User: The target is the transcription regulator PadR N-terminal domain-containing protein from a Thermoproteota archaeon.

Target sequence: MAPGRGPEMGRRWRWGARGAGLYGLYPTLVLLMISKGHTHGYEIKRRIEELTGSPLPEGLIYVTLRRLEASGLVVSTPVPGDPRGKRVYQLTPAGWQVLSARLAELRAMKGFIDAVLRFYEGGP

Starting minibinder: SEELYAELRALKRQYRSTRRFVRAIERALLRAIRRTARAVRRTGSPRLKRRLAQLRDLLEHFQPFAKAVMRMMAAQIADSKLEIAEDEAEQAQ

This is the structural model for those sequences.
Amino acid sequence: MAPGRGPEMGRRWRWGARGAGLYGLYPTLVLLMISKGHTHGYEIKRRIEELTGSPLPEGLIYVTLRRLEASGLVVSTPVPGDPRGKRVYQLTPAGWQVLSARLAELRAMKGFIDAVLRFYEGGP
Amino acid sequence: SEELYAELRALKRQYRSTRRFVRAIERALLRAIRRTARAVRRTGSPRLKRRLAQLRDLLEHFQPFAKAVMRMMAAQIADSKLEIAEDEAEQAQ
């Protein structure tokens, strides 16, 4: 890949470790939104943008969904008769296990933050 | 490319540095707990018993937190390696 390409090069939207990684926060949020019933790519993207307060690169959601499906964490089904070829995404059993593991990691982080605050507030 | 390898090297450095830091915190907590426990055995002080309980609570929650942090950083490294592999496969065409 040649350096200095336009916007695609600058965002590394094709697969980029900075945003589209298989195990980062963004894929976790995608799995979470699917678990909450947000099953279409654009809807998932919009919900994550609302949650984080930050816009996301245009193609990132679809790269992420392709990689999640290729890894067996989600499956997609075409919407019958949809002229745009829209797809509905659902978590596989493996996808649920991964989501559960990532949420447990988040719970551990919260638990320590709470323990630090208890220690500070409880004084010497 | 060279930019991707530089990013991977930086992530690996951050991983090692973070690992050293979390291990140092764990050791410091264990030392504080041992010192406080010895003082409790000598004195029976209710104040020292409360402090010992506070230190144990902090360690109990620190250990799974540290594990989660290291797993998250390992995931960043794994994603960086996958990006490099995809880039190299693309350039081999």

Expert: All structures and binding effects here are computed predictions, not measurements.

User: In the first round, does R51→F + P64→K in the binder weaken binding?

Expert: Yes, predicted binding falls sharply. Both positions lie on helix 2, where R51 grazes target P124 and P64 grazes target A108. The variant cannot be placed reliably, and such faint contacts do not explain why. The starting design remains the reference, the best so far and the basis for the next replacement.

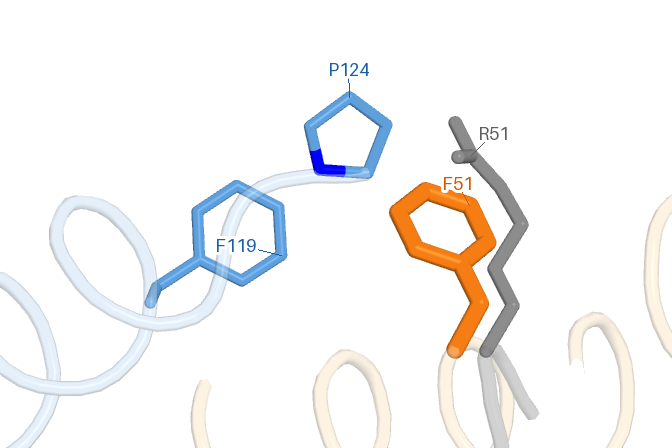
R51→F near target F119 and P124, with the old side chain gray, the new one orange and target residues blue. These views use one predicted model apiece and draw its polar contacts as dashes; the discussion ignores those that don't recur across predictions.

User: After E90→A, does binding go down?

Expert: No, it is predicted to stay about level. Neither side chain at this end of helix 2 keeps contact with the target, so the charge seems dispensable. The reference stands.

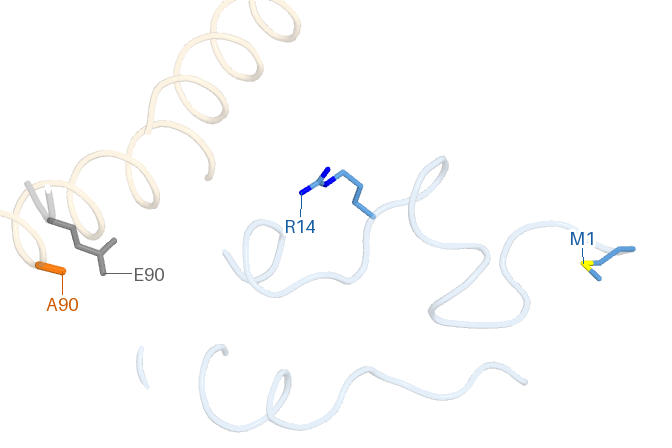
E90→A with target M1 and R14.

User: Quick check on L82→E: gain, loss, or wash?

Expert: A predicted wash, so it is not kept. On helix 2, leucine has no lasting partner, while glutamate brushes target R67. The pose shifts, and binder R71 gains a salt bridge to target E105 but presses against the positive target R102. Those effects may cancel.

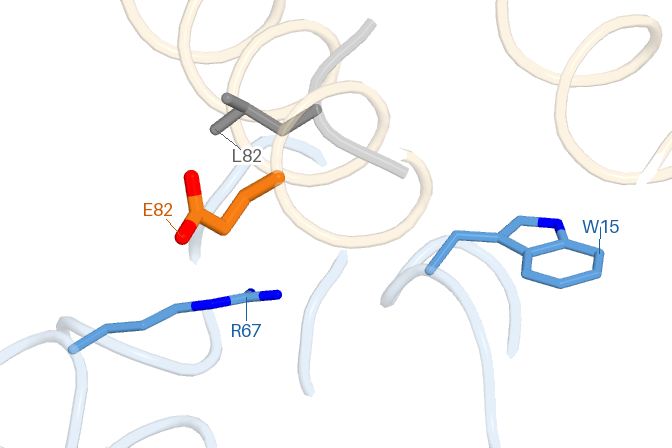
L82→E with target W15 and R67.

User: Would L4→V + F65→L + A68→Y tighten or loosen the grip?

Expert: Loosen it greatly, in the prediction, leaving no dependable pose. In the reference, L4 on helix 1 has no steady contact, while on helix 2 F65 rests on target M109 and F112, and A68 on target E105. Leucine may cover less of that hydrophobic patch and tyrosine may crowd it, but their effects cannot be separated. None is kept.

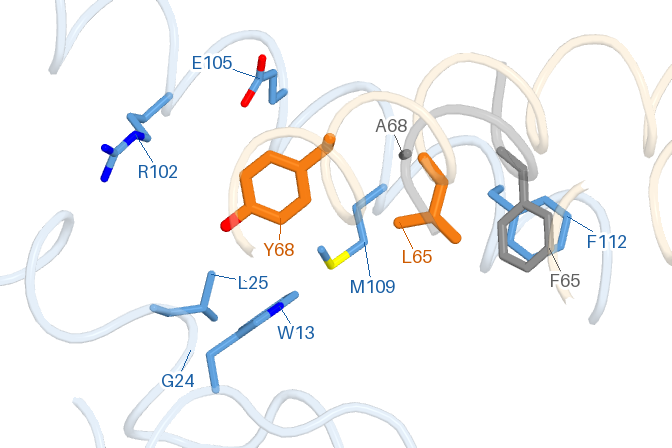
F65→L + A68→Y with target E105, M109 and F112.

User: Is A75→F + D79→L an upgrade?

Expert: Yes, a predicted upgrade, and the new reference. Previously, A75 on helix 2 touches target Y23, while D79 meets target G21 and hydrogen-bonds to the backbone of target L22 and Y23. In a shifted pose, F75 lies against target P27, L73, V98 and R102, and L79 against target P27, R67 and L68. Binder E7 also switches its salt bridge from target R18 to R67. Together, the replacements probably bury more nonpolar surface.

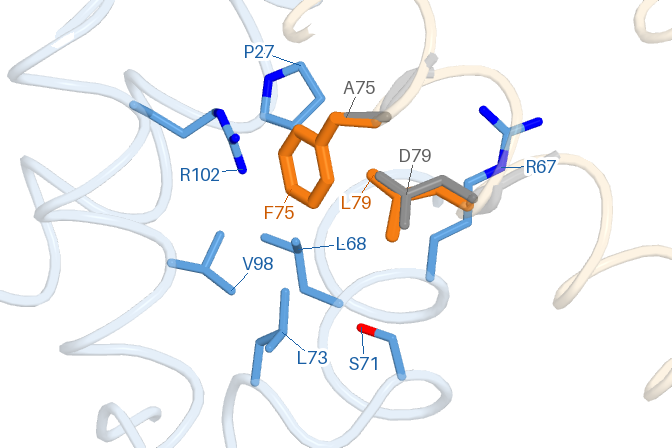
A75→F + D79→L with target P27, L68, L73 and V98, the old binder overlaid on the new pose.

User: How does F21→G + Q63→R + F75→A alter recognition of the target?

Expert: Predicted recognition worsens greatly, and the reference holds. Positions 21 on helix 1 and 63 on helix 2 have no stable contacts before or after. A75 loses all of the ring's packing, the pose moves, and binder E7 parts from target R67. The missing ring is a plausible cause, though glycine could also destabilize helix 1.

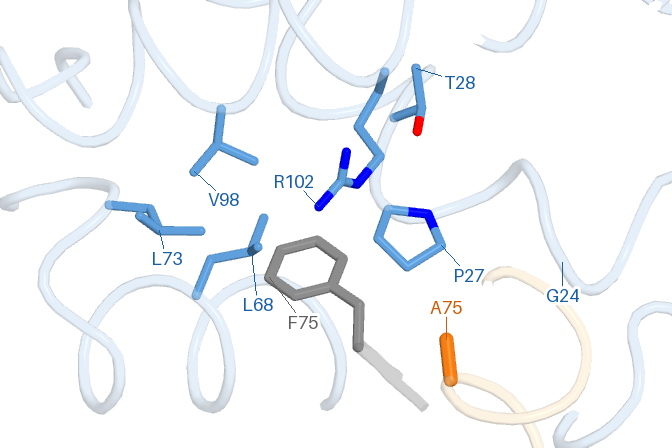
F75→A with target P27, L73, V98 and R102.

User: Does F75→L + Q76→E + L82→M weaken binding?

Expert: Yes, modelled binding is far weaker, so all are dropped. As the binder shifts, L75 holds none of phenylalanine's contacts. Neighbouring position 76 goes from resting on target A20 to grazing A17, and position 82 from resting on target S71 to skimming A70 and S71. Hydrophobicity alone may not suffice at 75, although this round does not isolate it.

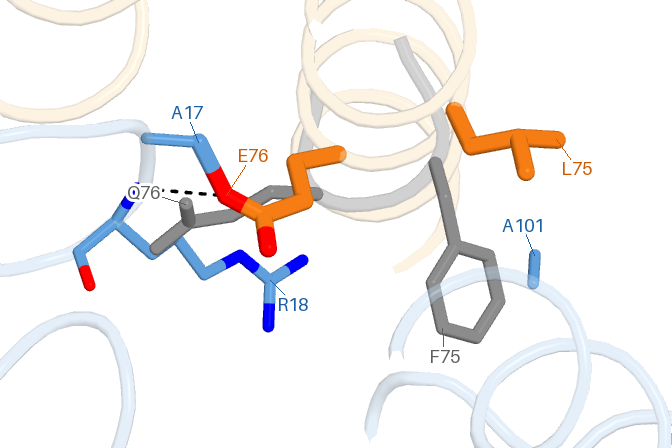
F75→L + Q76→E with target A17, R18 and A101, the old binder overlaid on the new pose.

User: After M73→K + L79→E, is binding going down?

Expert: Yes, it is predicted to drop steeply, with no reliable pose. In the reference, which stays, M73 on helix 2 lies against target Y23, and L79 against target P27, R67 and L68. Burying charges in place of these nonpolar side chains is probably costly, even with an arginine near 79.

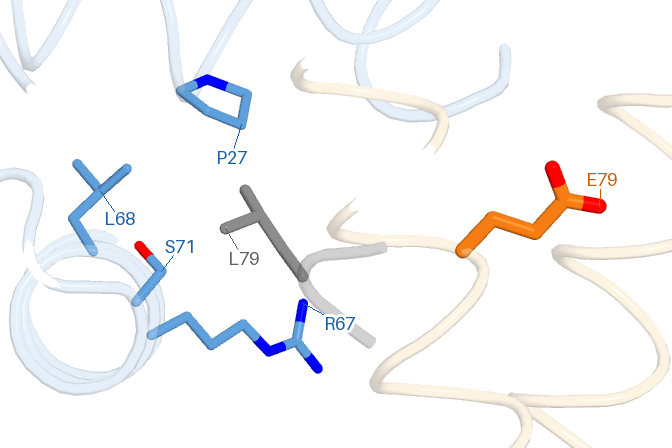
L79→E with target P27, R67 and L68, the variant overlaid on the earlier pose.

User: A68→L: gain, loss, or wash?

Expert: A large predicted loss, so alanine stays. It sits against target E105 and M109, whereas the leucine variant finds no convincing placement. There is probably little room here, which also fits the earlier result involving tyrosine.

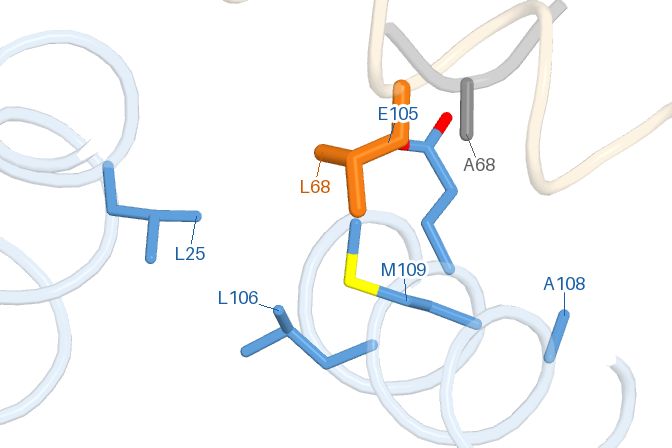
A68→L with target E105, A108 and M109.

User: Would R51→L tighten or loosen the grip?

Expert: Likely neither, by the prediction. Both side chains lean on target F119, suggesting that arginine's hydrocarbon stretch serves as well as leucine. The reference is unchanged.

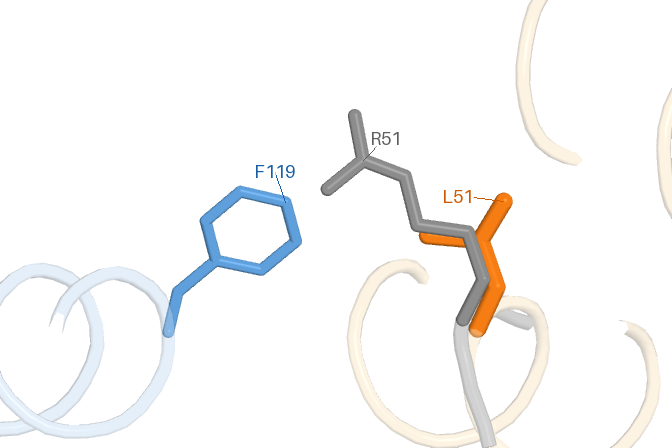
R51→L with target F119.

User: Is E7→D + R71→E an upgrade?

Expert: No, a predicted downgrade, and it is set aside. On helix 1, the shorter aspartate loses the salt bridge to target R67. On helix 2, an arginine resting on target E105 gives way to a like charge beside it. Binder V69 and M73 also leave target Y23. Lost reach and repulsion may both contribute.

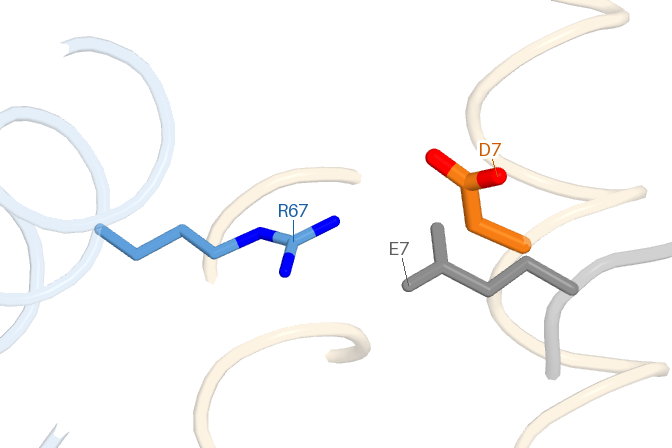
E7→D with target R67.

User: How does L82→A alter recognition?

Expert: Predicted recognition improves greatly, making this the reference. Leucine meets target S71, while alanine sits against both A70 and S71, although binder V69 and M73 lose target Y23. A small, helix-favoring side chain may let the helices fit more closely, but the contacts only partly explain so large a gain.

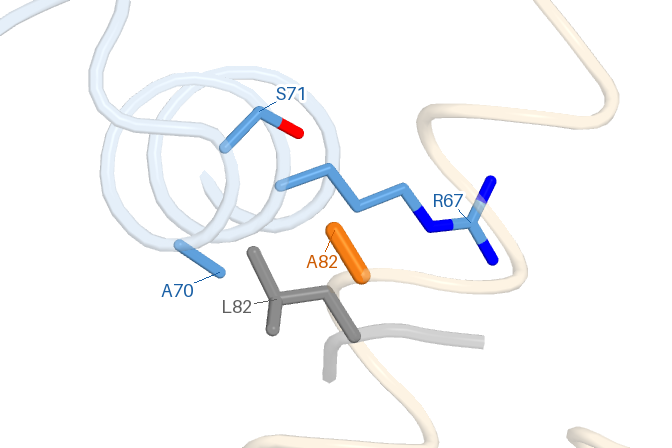
L82→A with target R67, A70 and S71.

User: Does D57→N + L79→W weaken binding?

Expert: Yes, it is predicted to, so neither is kept. Neutral N57 on helix 2 loses the salt bridge to target R118 and only brushes target A115. W79 keeps leucine's partners and adds target T64, but the pose shifts: binder F75 leaves target L73 and V98, and binder E86 replaces E7 in pairing with target R67. The lost charge, the extra bulk or both could be responsible.

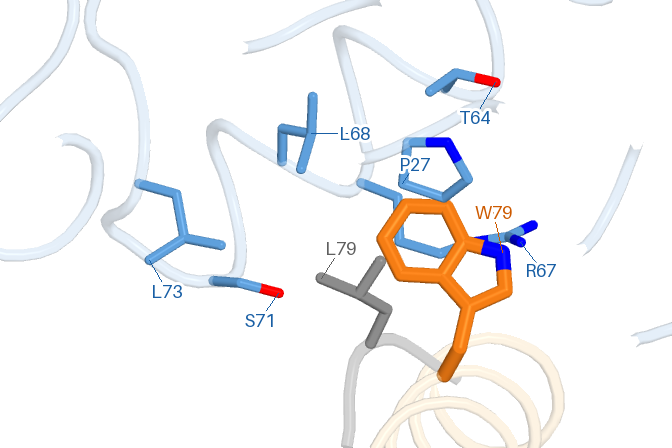
L79→W with target P27, T64, R67 and L68.

User: After L30→Q + F75→S + L79→D, does binding go down?

Expert: Yes, computed binding goes far down, and the reference stands. Position 30 on helix 1 has no steady partner either way. In a shifted pose, S75 loses the ring's contacts, and D79 retains only a glancing touch on target R67. Short polar side chains seem poorly suited to this largely hydrophobic patch.

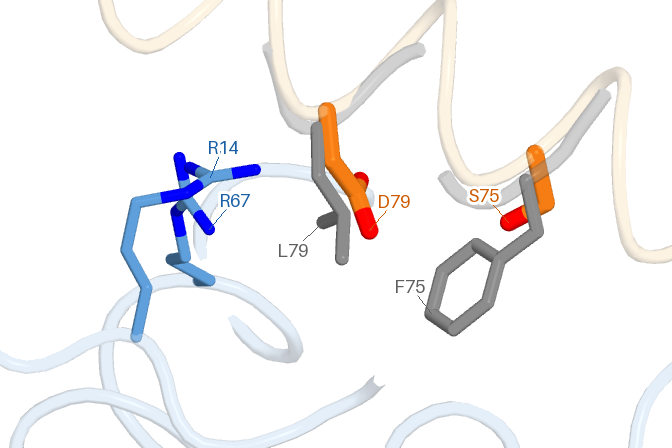
F75→S + L79→D with target R14 and R67, the old binder overlaid on the new pose.

User: Quick check on Q14→E + Q76→E + S80→A: gain, loss, or wash?

Expert: A predicted gain, and the new reference. E14 on helix 1 now meets target Y23, and A80 on helix 2 grazes target R67; neither position had a steady contact before. E76 keeps glutamine's hydrogen bond to the target G24 backbone but loses the one to Y23, along with packing against G24 and P27. Binder L11 and M73 also settle against target Y23. Better coverage of that ring may help, but no single replacement can take the credit.

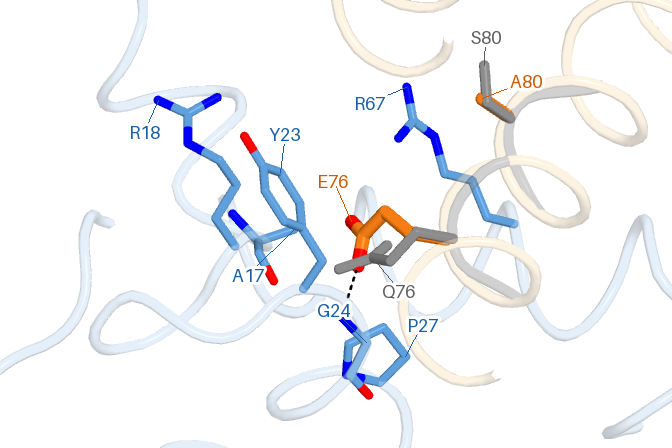
Q76→E + S80→A with target Y23, G24, P27 and R67.

User: Would A82→G tighten or loosen the grip?

Expert: It is expected to loosen it, so alanine stays. Glycine loses the contacts with target A70 and S71, probably because it lacks the methyl group, and it may also make the helix more flexible.

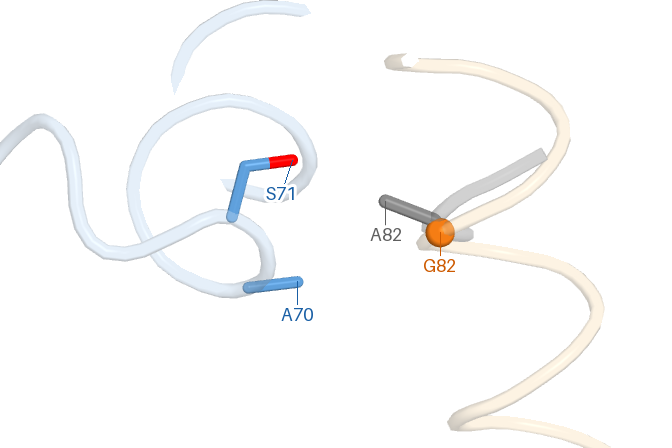
A82→G with target A70 and S71.

User: Which design comes out best, and what does this target want?

Expert: The best carries Q14→E + A75→F + Q76→E + D79→L + S80→A + L82→A. It is predicted to bind far better than the start, with a confidently modelled interface.

Its sequence: SEELYAELRALKREYRSTRRFVRAIERALLRAIRRTARAVRRTGSPRLKRRLAQLRDLLEHFQPFAKAVMRMMAFEIALAKAEIAEDEAEQAQ

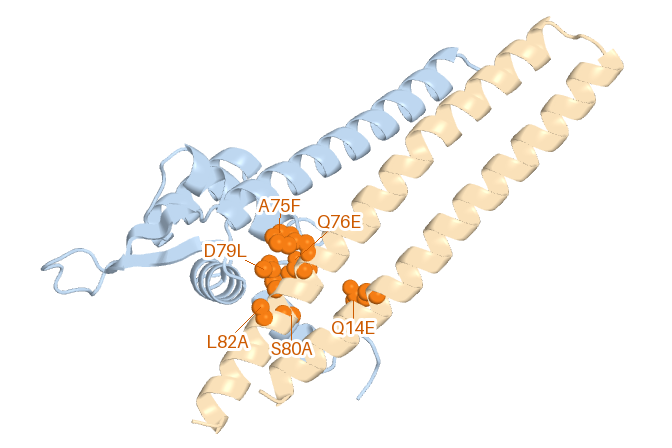
The final complex, with the target pale blue, the binder pale orange and side chains that differ from the start as orange spheres.

The predictions favor a long, mostly nonpolar face on binder helix 2. Binder L58, H61, F62, F65 and M72 cover the target helix bearing M109, F112, A115 and F119. Further along, an aromatic ring at binder 75 and a medium hydrophobic side chain at 79 cover target P27, L68, L73 and V98, though the evidence for both comes from combined replacements.

Single replacements favor alanine at binder 68, over leucine, and at 82, over both leucine and glycine. Around this core, the preferred design pairs binder E7 with target R67 and binder D57 with target R118, and gathers binder L11, E14 and M73 around target Y23. Binder positions 51 and 90 tolerate leucine and alanine, respectively.

The predictions disfavor bulk at binder 68 and glycine at 82. Less certainly, they argue against losing the ring at 75, putting charge at 73 or 79, enlarging 79 to tryptophan, shortening E7, neutralizing D57, or placing an acid at 71 beside target E105.